The target was glutamine amidotransferase-like class 1 domain-containing protein 1, from a tetrapod. Its binding site consisted of a β-strand, a neighboring helix and the loops around them.

Target sequence: MASERLPNRPACLLVASGAAEGVSAQSFLHCFTMASTAFNLQVATPGGKAMEFVDVTESNARWVQDFRLKAYASPAKLESIDGARYHALLIPSCPGALTDLASSGSLARILQHFHSESKPICAVGHGVAALCCATNEDRSWVFDSYSLTGPSVCELVRAPGFARLPLVVEDFVKDSGACFSASEPDAVHVVLDRHLVTGQNASSTVPAVQNLLFLCGSRK

The starting design was a 66-residue minibinder: MSNEKPRFTIIIVVEKSEPGYKEFLEKLLEFNLKILEEEVKRVGSGKITVEKLENEEKVKDILKIL

Computed backbone of the complex, before any changes:
């Protein structure tokens, strides 16, 4: 069911982690399927590494199997992406983002461009860690005046390995001077501030992406 | 009088310093009220909060969006 209603359909860059810690299957499924309805979609990872899907359930296992047969299963190299060609940036929940996206110089340049142009950005769950790489020349965080959400300490301490996390998003956000909020663990929590949409966890993906689509539809 | 903890929260941050912010906020609220109405059926409780920021730097950022 291809949408051919608009000859110059807007483009969305879907950035995911290529690290072994992986990409939330459900979050990626929703990001991919929803963005495909409205955008010409590009999927990219650091180095073009294939995504490792985690948290695969009975309800999404077939979709994951079918997706591995698509060309998108071999993502574009994030390092080769020109952010100026895209109208929206979408980052699903990726536990691996803490390892590769949060320190990506290529993603930082894309985020700096999107921020400077006030282009819509949506990041959910561990994908919010990817935003942490974007610094100004003075080393301040480009989002240090924003309100946003992401994985809360309350959610993270429930799993083993909290002490080994290379980045705690809630602490990073608060240390930068930005405003962090979250709901109870596993609750849906979305924050929209200007061009930035963030979701607390993978369960927040759908309403977060719905707001990204709203922002993209309301721009000229 | 215990407030149930919402299972679905959307926070919208808007500065009222720009022309047209009321129309934008109204459309955004209508959009998210539809989402909330559907999600409350699944999860039992939800809320939408609108926050205002009076910081001059945030006002300039909002104006860039328009």
């Amino acid at each position: 069911m291809a949408s051919e209603r608009l000859p110059n359909r807007p483009a969305c860059l879907l950035v995911a982690s290529g690290a072994a810690e992986g990409v939330s299957a459900q979050s990626f499924l929703h990001c991919f399927t929803m963005a495909s309805t409205a955008f010409n979609l590009q999927v990219a990872t650091p180095g073009g590494k294939a995504m490792e899907f985690v948290d695969v359930t009975e309800s999404n296992a077939r979709w994951v199997q079918d997706f591995r047969l698509k060309a998108y299963a071999s993502p574009a190299k994030l390092e080769s992406i020109d952010g100026a060609r895209y109208h929206a940036l979408l980052i699903p929940s990726c536990p691996g983002a803490l390892t590769d996206l949060a320190s990506s110089g290529s993603l930082a340049r894309i985020l700096q461009h999107f921020h400077s142009e006030s282009k819509p950005i949506c990041a959910v769950g561990h994908g919010v860690a990817a935003l942490c790489c974007a610094t100004n020349e003075d080393r301040s965080w480009v989002f240090d005046s924003y309100s946003l959400t992401g994985p809360s300490v309350c959610e993270l301490v429930r799993a083993p390995g909290f002490a080994r996390l290379p980045l705690v998003v809630e602490d990073f956000v608060k240390d930068s001077g930005a405003c962090f909020s979250a709901s109870e663990p596993d609750a849906v929590h979305v924050v929209l501030d200007r061009h930035l949409v963030t979701g607390q966890n993978a369960s927040s993906t759908v309403p977060a992406v719905q707001n990204l689509l709203f922002l993209c539809g309301s721009r000229k | 009088m215990s407030n149930e903890k919402p299972r679905f929260t959307i926070i919208i941050v808007v500065e009222k310093s720009e022309p047209g912010y009321k129309e934008f906020l109204e459309k955004l609220l209508e959009f998210n009220l539809k989402i909330l109405e559907e999600e409350v059926k699944r999860v039992g409780s939800g809320k939408i909060t609108v926050e205002k920021l009076e910081n001059e730097e945030k006002v300039k950022d909002i104006l860039k969006i328009l």

All structures and binding effects here were computed, and none has been tested experimentally.

In the starting model, the binder's first strand ran along the target's strand, making backbone hydrogen bonds with Val188, Val190 and Leu192. The binder's helix lay against the target's Gln210, Asn211, Phe214 and Leu215. Each mutant added one mutation to the baseline, meaning the best design so far, and was compared with it.

The first mutation, I35Y, replaced an isoleucine in the binder's helix that rested on the target's Gln210. The takeaway was that predicted binding deteriorated. The tyrosine kept Gln210 and also reached the target's Val206 and Pro207, so the contacts did not explain the loss. Touching more of the target did not make a better design.

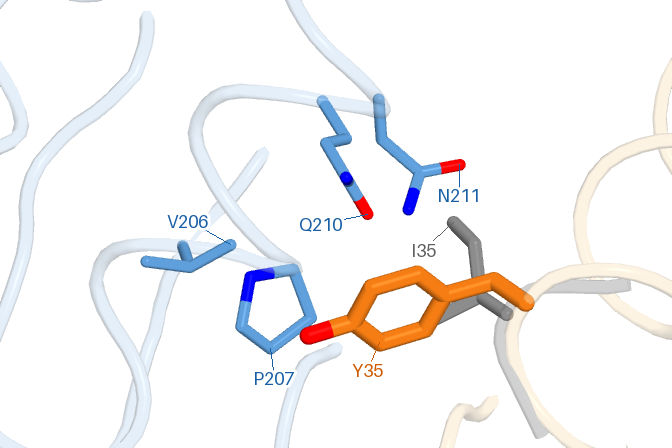
I35Y beside the target's Val206, Pro207, Gln210 and Asn211, with the old side chain in gray, the new one in orange and target residues in blue. Throughout, dashed lines are the polar contacts of just the one model drawn; a bond that most other predictions lack is treated as absent in the text.

R7Y changed a first-strand arginine that packed against the target's Ala187 and shared a backbone hydrogen bond with Val188. In the screen, it was predicted to weaken binding greatly. The binder shifted, and the tyrosine only grazed those two residues. The salt bridge from binder Lys5 to target Glu184 disappeared, as did the hydrogen bond from binder Thr9 to target Ser183, suggesting that the damage had spread to neighboring positions.

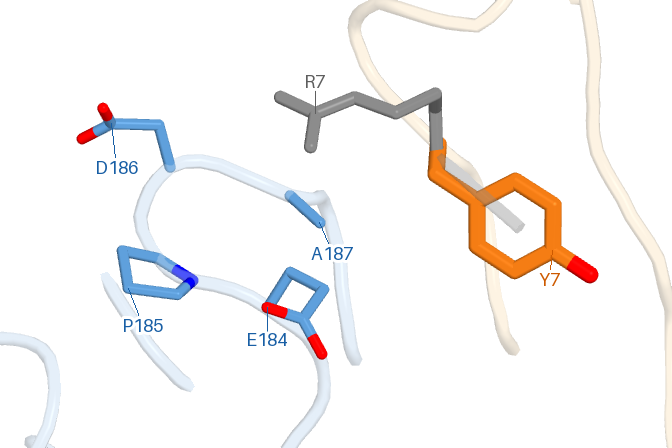
R7Y near the target's Glu184, Pro185, Asp186 and Ala187.

Next door, F8I swapped out a phenylalanine that touched the target's Val188 and Pro207. Taken on its own, it appeared roughly neutral for modeled binding and was not kept. The isoleucine held only Val188, while the binder's Ile35 picked up Pro207, which may have compensated.

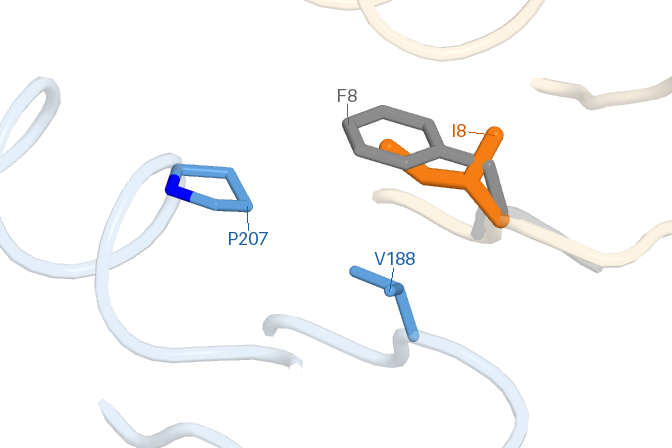
F8I with the target's Val188 and Pro207.

R7F returned to the arginine beside the target's Ala187 and Val188. With this mutation, the binder was predicted to bind less tightly. The backbone hydrogen bond survived, but the Ala187 contact and the binder's Lys5 salt bridge to Glu184 did not. On this baseline, both aromatic replacements seemed to loosen the hold on the target's loop.

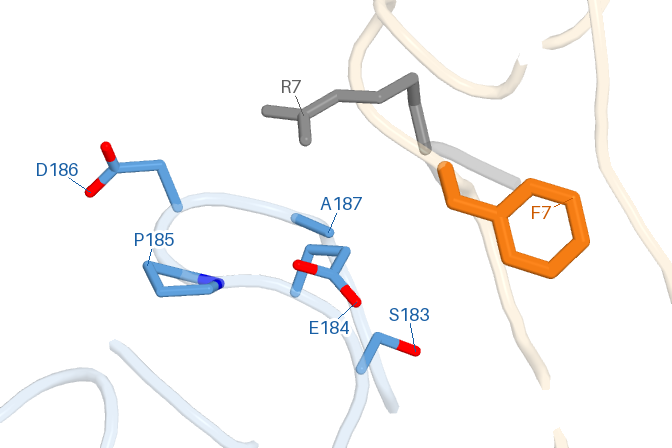
R7F alongside the target's Ser183 through Ala187.

L28K put a lysine in place of a helix leucine nestled against the target's Leu192 and Phe214. Predicted binding deteriorated sharply, and the mutant had no reliable placement on the target. A charged group between those hydrophobic side chains would probably give up water and receive little in return.

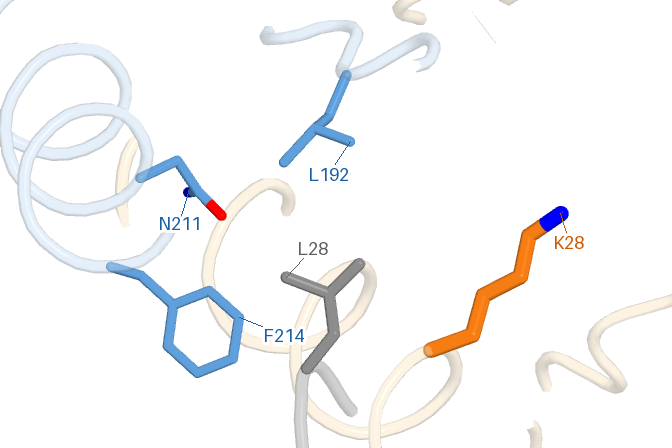
L28K laid onto the baseline's pose, with the target's Leu192, Asn211 and Phe214.

One helical turn along, N32S shortened the asparagine that hydrogen-bonded to the target's Asn211. It was predicted to weaken binding severely. No trustworthy bound arrangement emerged. Serine is also polar, but it likely lacked the reach and geometry to stand in for the amide.

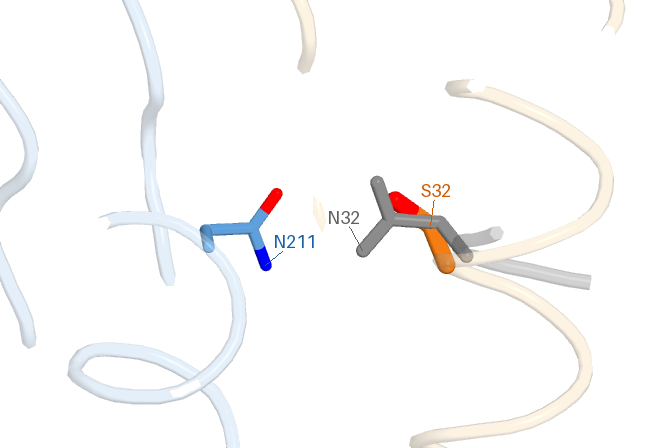
N32S opposite the target's Asn211.

F24K exchanged a helix phenylalanine, which leaned on the target's Phe214 and Leu215, for lysine. By itself, it appeared to favor binding strongly in the models, and this mutant became the baseline. The lysine merely brushed the target's Arg194, while binder Arg7 lost its contact with Ala187 and binder Thr9 its hydrogen bond to Ser183. These contacts did not explain the gain. One possibility is that a flexible, water-friendly side chain let the helix settle better than the bulky ring had.

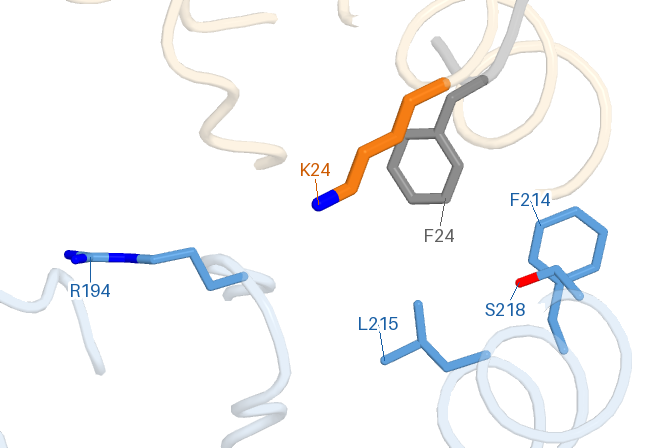
F24K with the target's Arg194, Phe214, Leu215 and Ser218.

With Lys24 now in place, F31E replaced a binder ring that spanned the target's Gln210, Asn211 and Phe214. This binder was expected to bind far less tightly. It moved on the target, and the glutamate retained only Phe214. A smaller, charged side chain was probably a poor substitute for a broad nonpolar face.

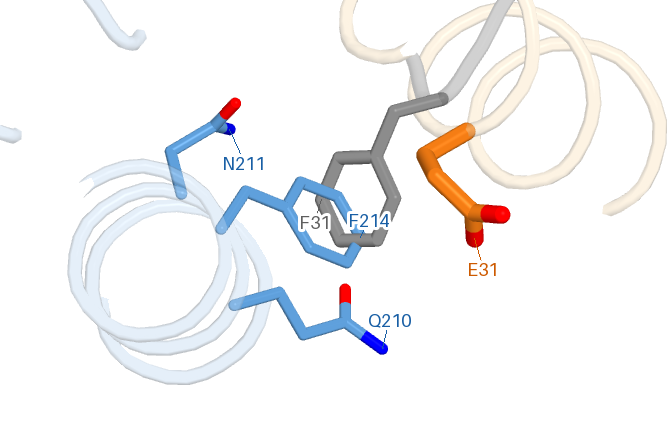
F31E facing the target's Gln210, Asn211 and Phe214.

T9L altered a strand threonine that touched the target's His189 and formed backbone hydrogen bonds with Val188 and Val190. The result was a steep fall in predicted binding, with no dependable docking position. Although leucine has the same backbone groups, threonine's β-branched side chain favors strand geometry. The swap may have unsettled the pairing or crowded it.

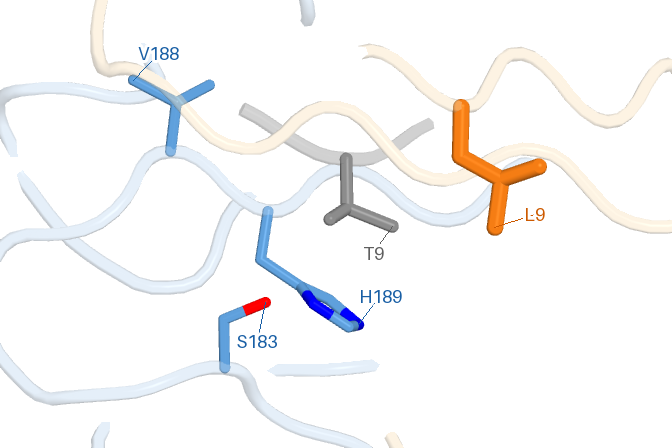
T9L superimposed on the baseline's pose, near the target's Ser183, Val188 and His189.

I12V trimmed a strand isoleucine that made only glancing contact with the target's Leu192. It was predicted to leave binding about the same, so the baseline stood. Valine skimmed Leu192 too, and with the β-branch preserved, the missing carbon apparently mattered little.

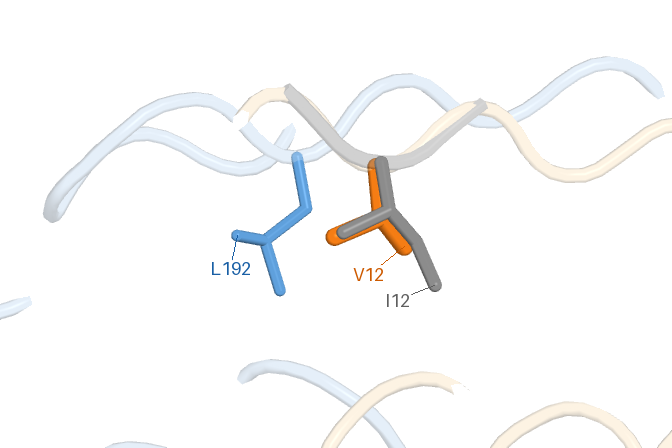
I12V next to the target's Leu192.

R7F then came up on the Lys24 baseline, where the arginine's only contact was its backbone hydrogen bond to the target's Val188. This time the mutation appeared neutral for computed binding, and it was not carried forward. Phenylalanine kept that bond, and the binder's Lys5 salt bridge survived. The Ala187 contact was already gone, so there may have been less to lose.

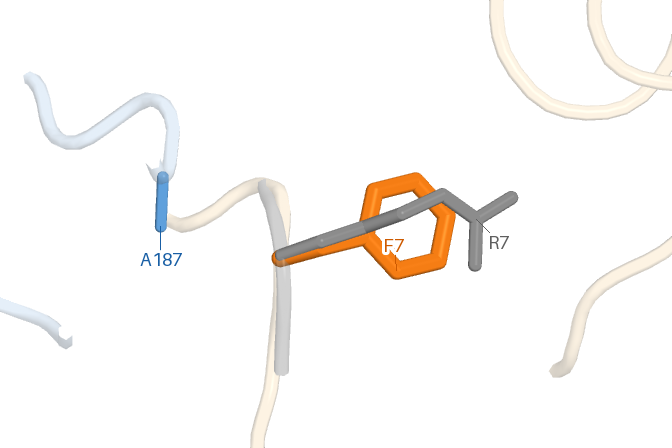
R7F beside the target's Ala187.

N32G removed the binder side chain that hydrogen-bonded to the target's Asn211. With glycine there, the binder was predicted to bind much less tightly. As with serine, it could not be placed with confidence. Glycine can also destabilize a helix, but the two mutants together pointed to the missing amide.

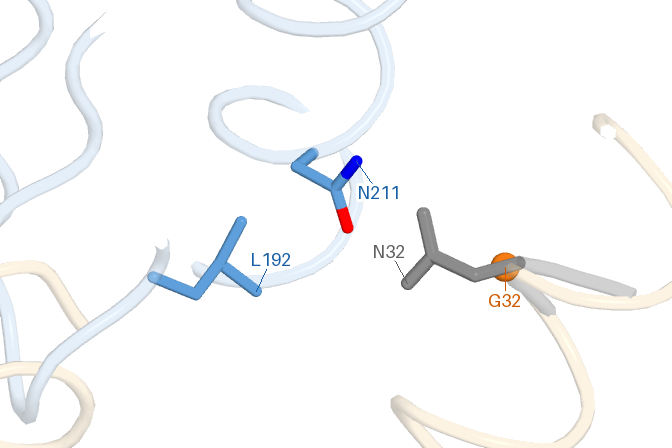
N32G laid onto the baseline's pose, with the target's Leu192 and Asn211.

I35H revisited the helix isoleucine resting on the target's Gln210. Predicted binding declined. Histidine still touched Gln210, leaving no obvious explanation in the contacts. Since tyrosine had also fared worse, this spot may prefer a compact aliphatic side chain to a ring bearing polar atoms.

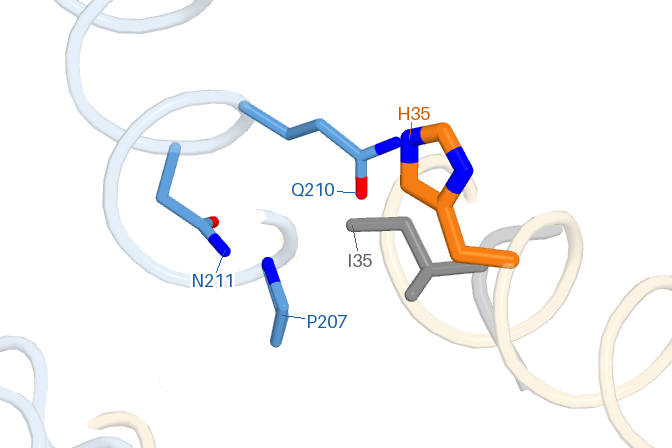
I35H near the target's Pro207, Gln210 and Asn211.

F31I substituted isoleucine for the ring lying across the target's Gln210, Asn211 and Phe214. The screen predicted weaker binding. Of those partners only Phe214 remained, though elsewhere binder Lys60 gained a contact with target Cys179. Hydrophobicity alone seemed insufficient without the ring's breadth.

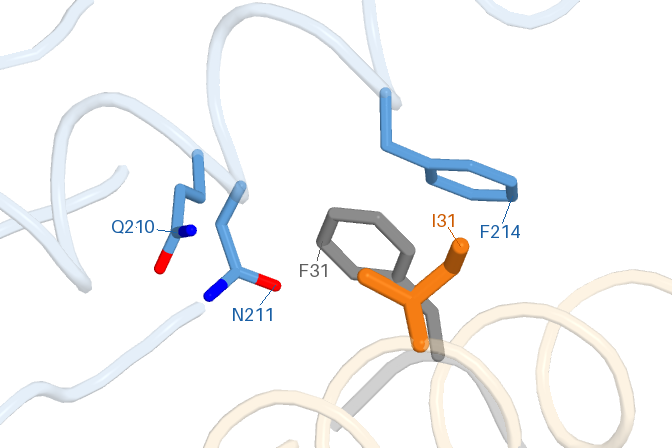
F31I with the target's Gln210, Asn211 and Phe214.

F31R replaced the same phenylalanine, with the same partners, by arginine. Taken alone, it appeared to strongly disfavor binding in the models. Arginine also held only Phe214, and the return of the hydrogen bond from binder Thr9 to target Ser183 did not rescue it. Both charges had now fared worse than isoleucine, suggesting that shape and nonpolar character each mattered here.

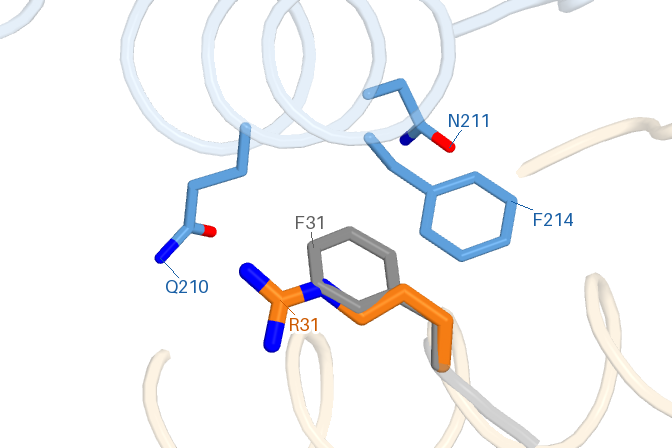
F31R opposite the target's Gln210, Asn211 and Phe214.

V13E changed a strand valine that made a backbone hydrogen bond with the target's Leu192 and sat against Asp193. The mutant was expected to bind far more loosely, and no convincing complex emerged. Glutamate would bring a negative charge close to Asp193 while removing a good strand-forming residue, and either could have been responsible.

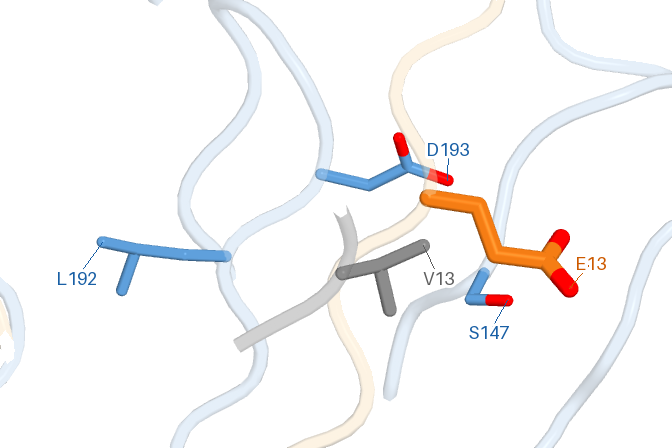
V13E overlaid on the baseline's pose, with the target's Ser147, Leu192 and Asp193.

R7Y was also tried on the Lys24 baseline, replacing the arginine whose backbone bonded to the target's Val188. Predicted binding held steady, and the mutation was not kept. Tyrosine preserved the bond, while binder Glu15 came close to the target's similarly charged Asp193. As with phenylalanine, the cost of the substitution seemed to depend on the rest of the binder.

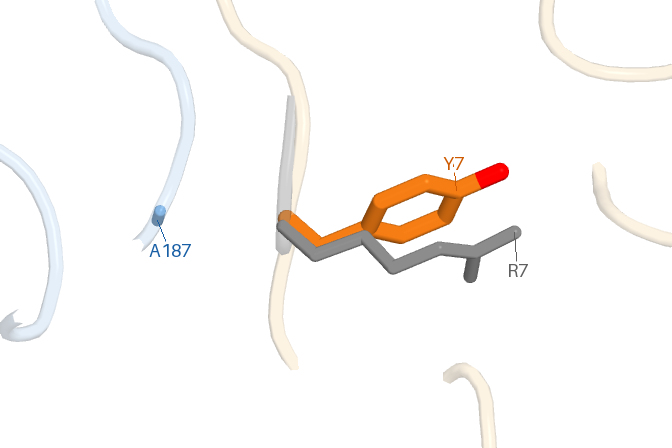
R7Y next to the target's Ala187.

V43T swapped a helix valine that had no consistent contact with the target for threonine, which is similar in shape but more polar. It was predicted to strengthen binding and joined the baseline. The threonine made no lasting contact either. Elsewhere, binder Glu15 now packed against the target's Arg194 and formed a salt bridge with it, although binder Lys58 also brought a positive charge near that arginine. A subtle adjustment of the fold may have favored the bridge, but any link was indirect.

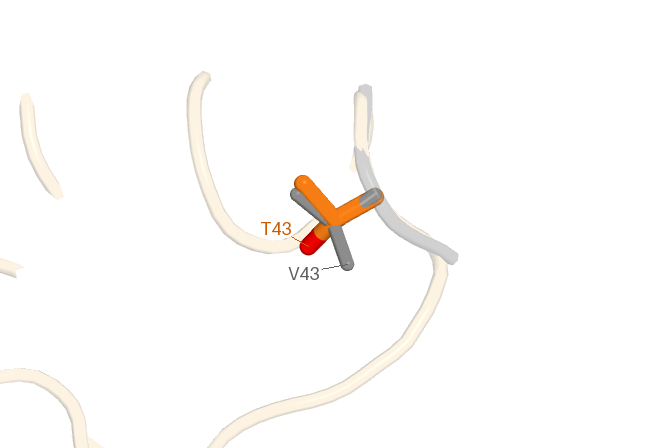
V43T on the binder, with no target residue close enough to be drawn.

The best design overall carried F24K and V43T. It was predicted to bind far better than the start, with a confidently modeled interface.

Final sequence: MSNEKPRFTIIIVVEKSEPGYKEKLEKLLEFNLKILEEEVKRTGSGKITVEKLENEEKVKDILKIL

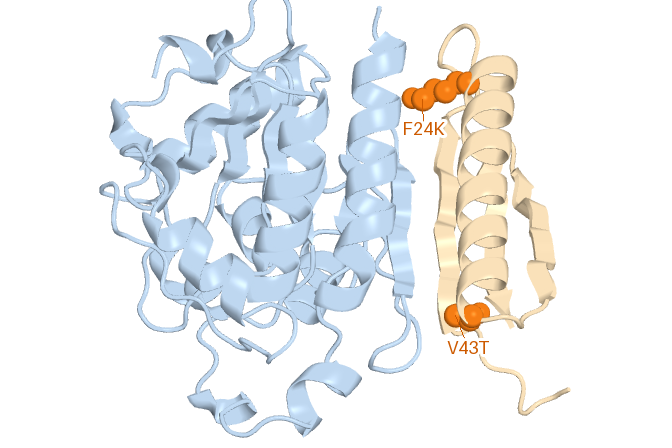
The final complex, with the target in pale blue, the binder in pale orange, and the binder's Lys24 and Thr43 side chains as orange spheres.

Taken together, the predictions favored a binder that paired one strand with the target's Val188 to Leu192, through the backbones of binder residues 7, 9, 11 and 13. The β-branched Thr9 and Val13 did much better than leucine and glutamate, respectively. Position 8 accepted isoleucine and position 12 valine, whereas position 7 tolerated aromatic rings only once Lys24 was present. In the best model, salt bridges flanked this strand, from binder Lys5 to target Glu184 and from binder Glu15 to target Arg194.

On the binder's helix, the predictions favored a hydrophobic leucine at 28 against the target's Leu192 and Phe214, a broad phenylalanine at 31 across the target's helix, an asparagine at 32 to hydrogen-bond with Asn211, and a compact isoleucine at 35. They argued against lysine at 28, either charge at 31, shorter residues at 32 and polar rings at 35. Added polarity paid off outside that central patch, with lysine at 24 and threonine at 43.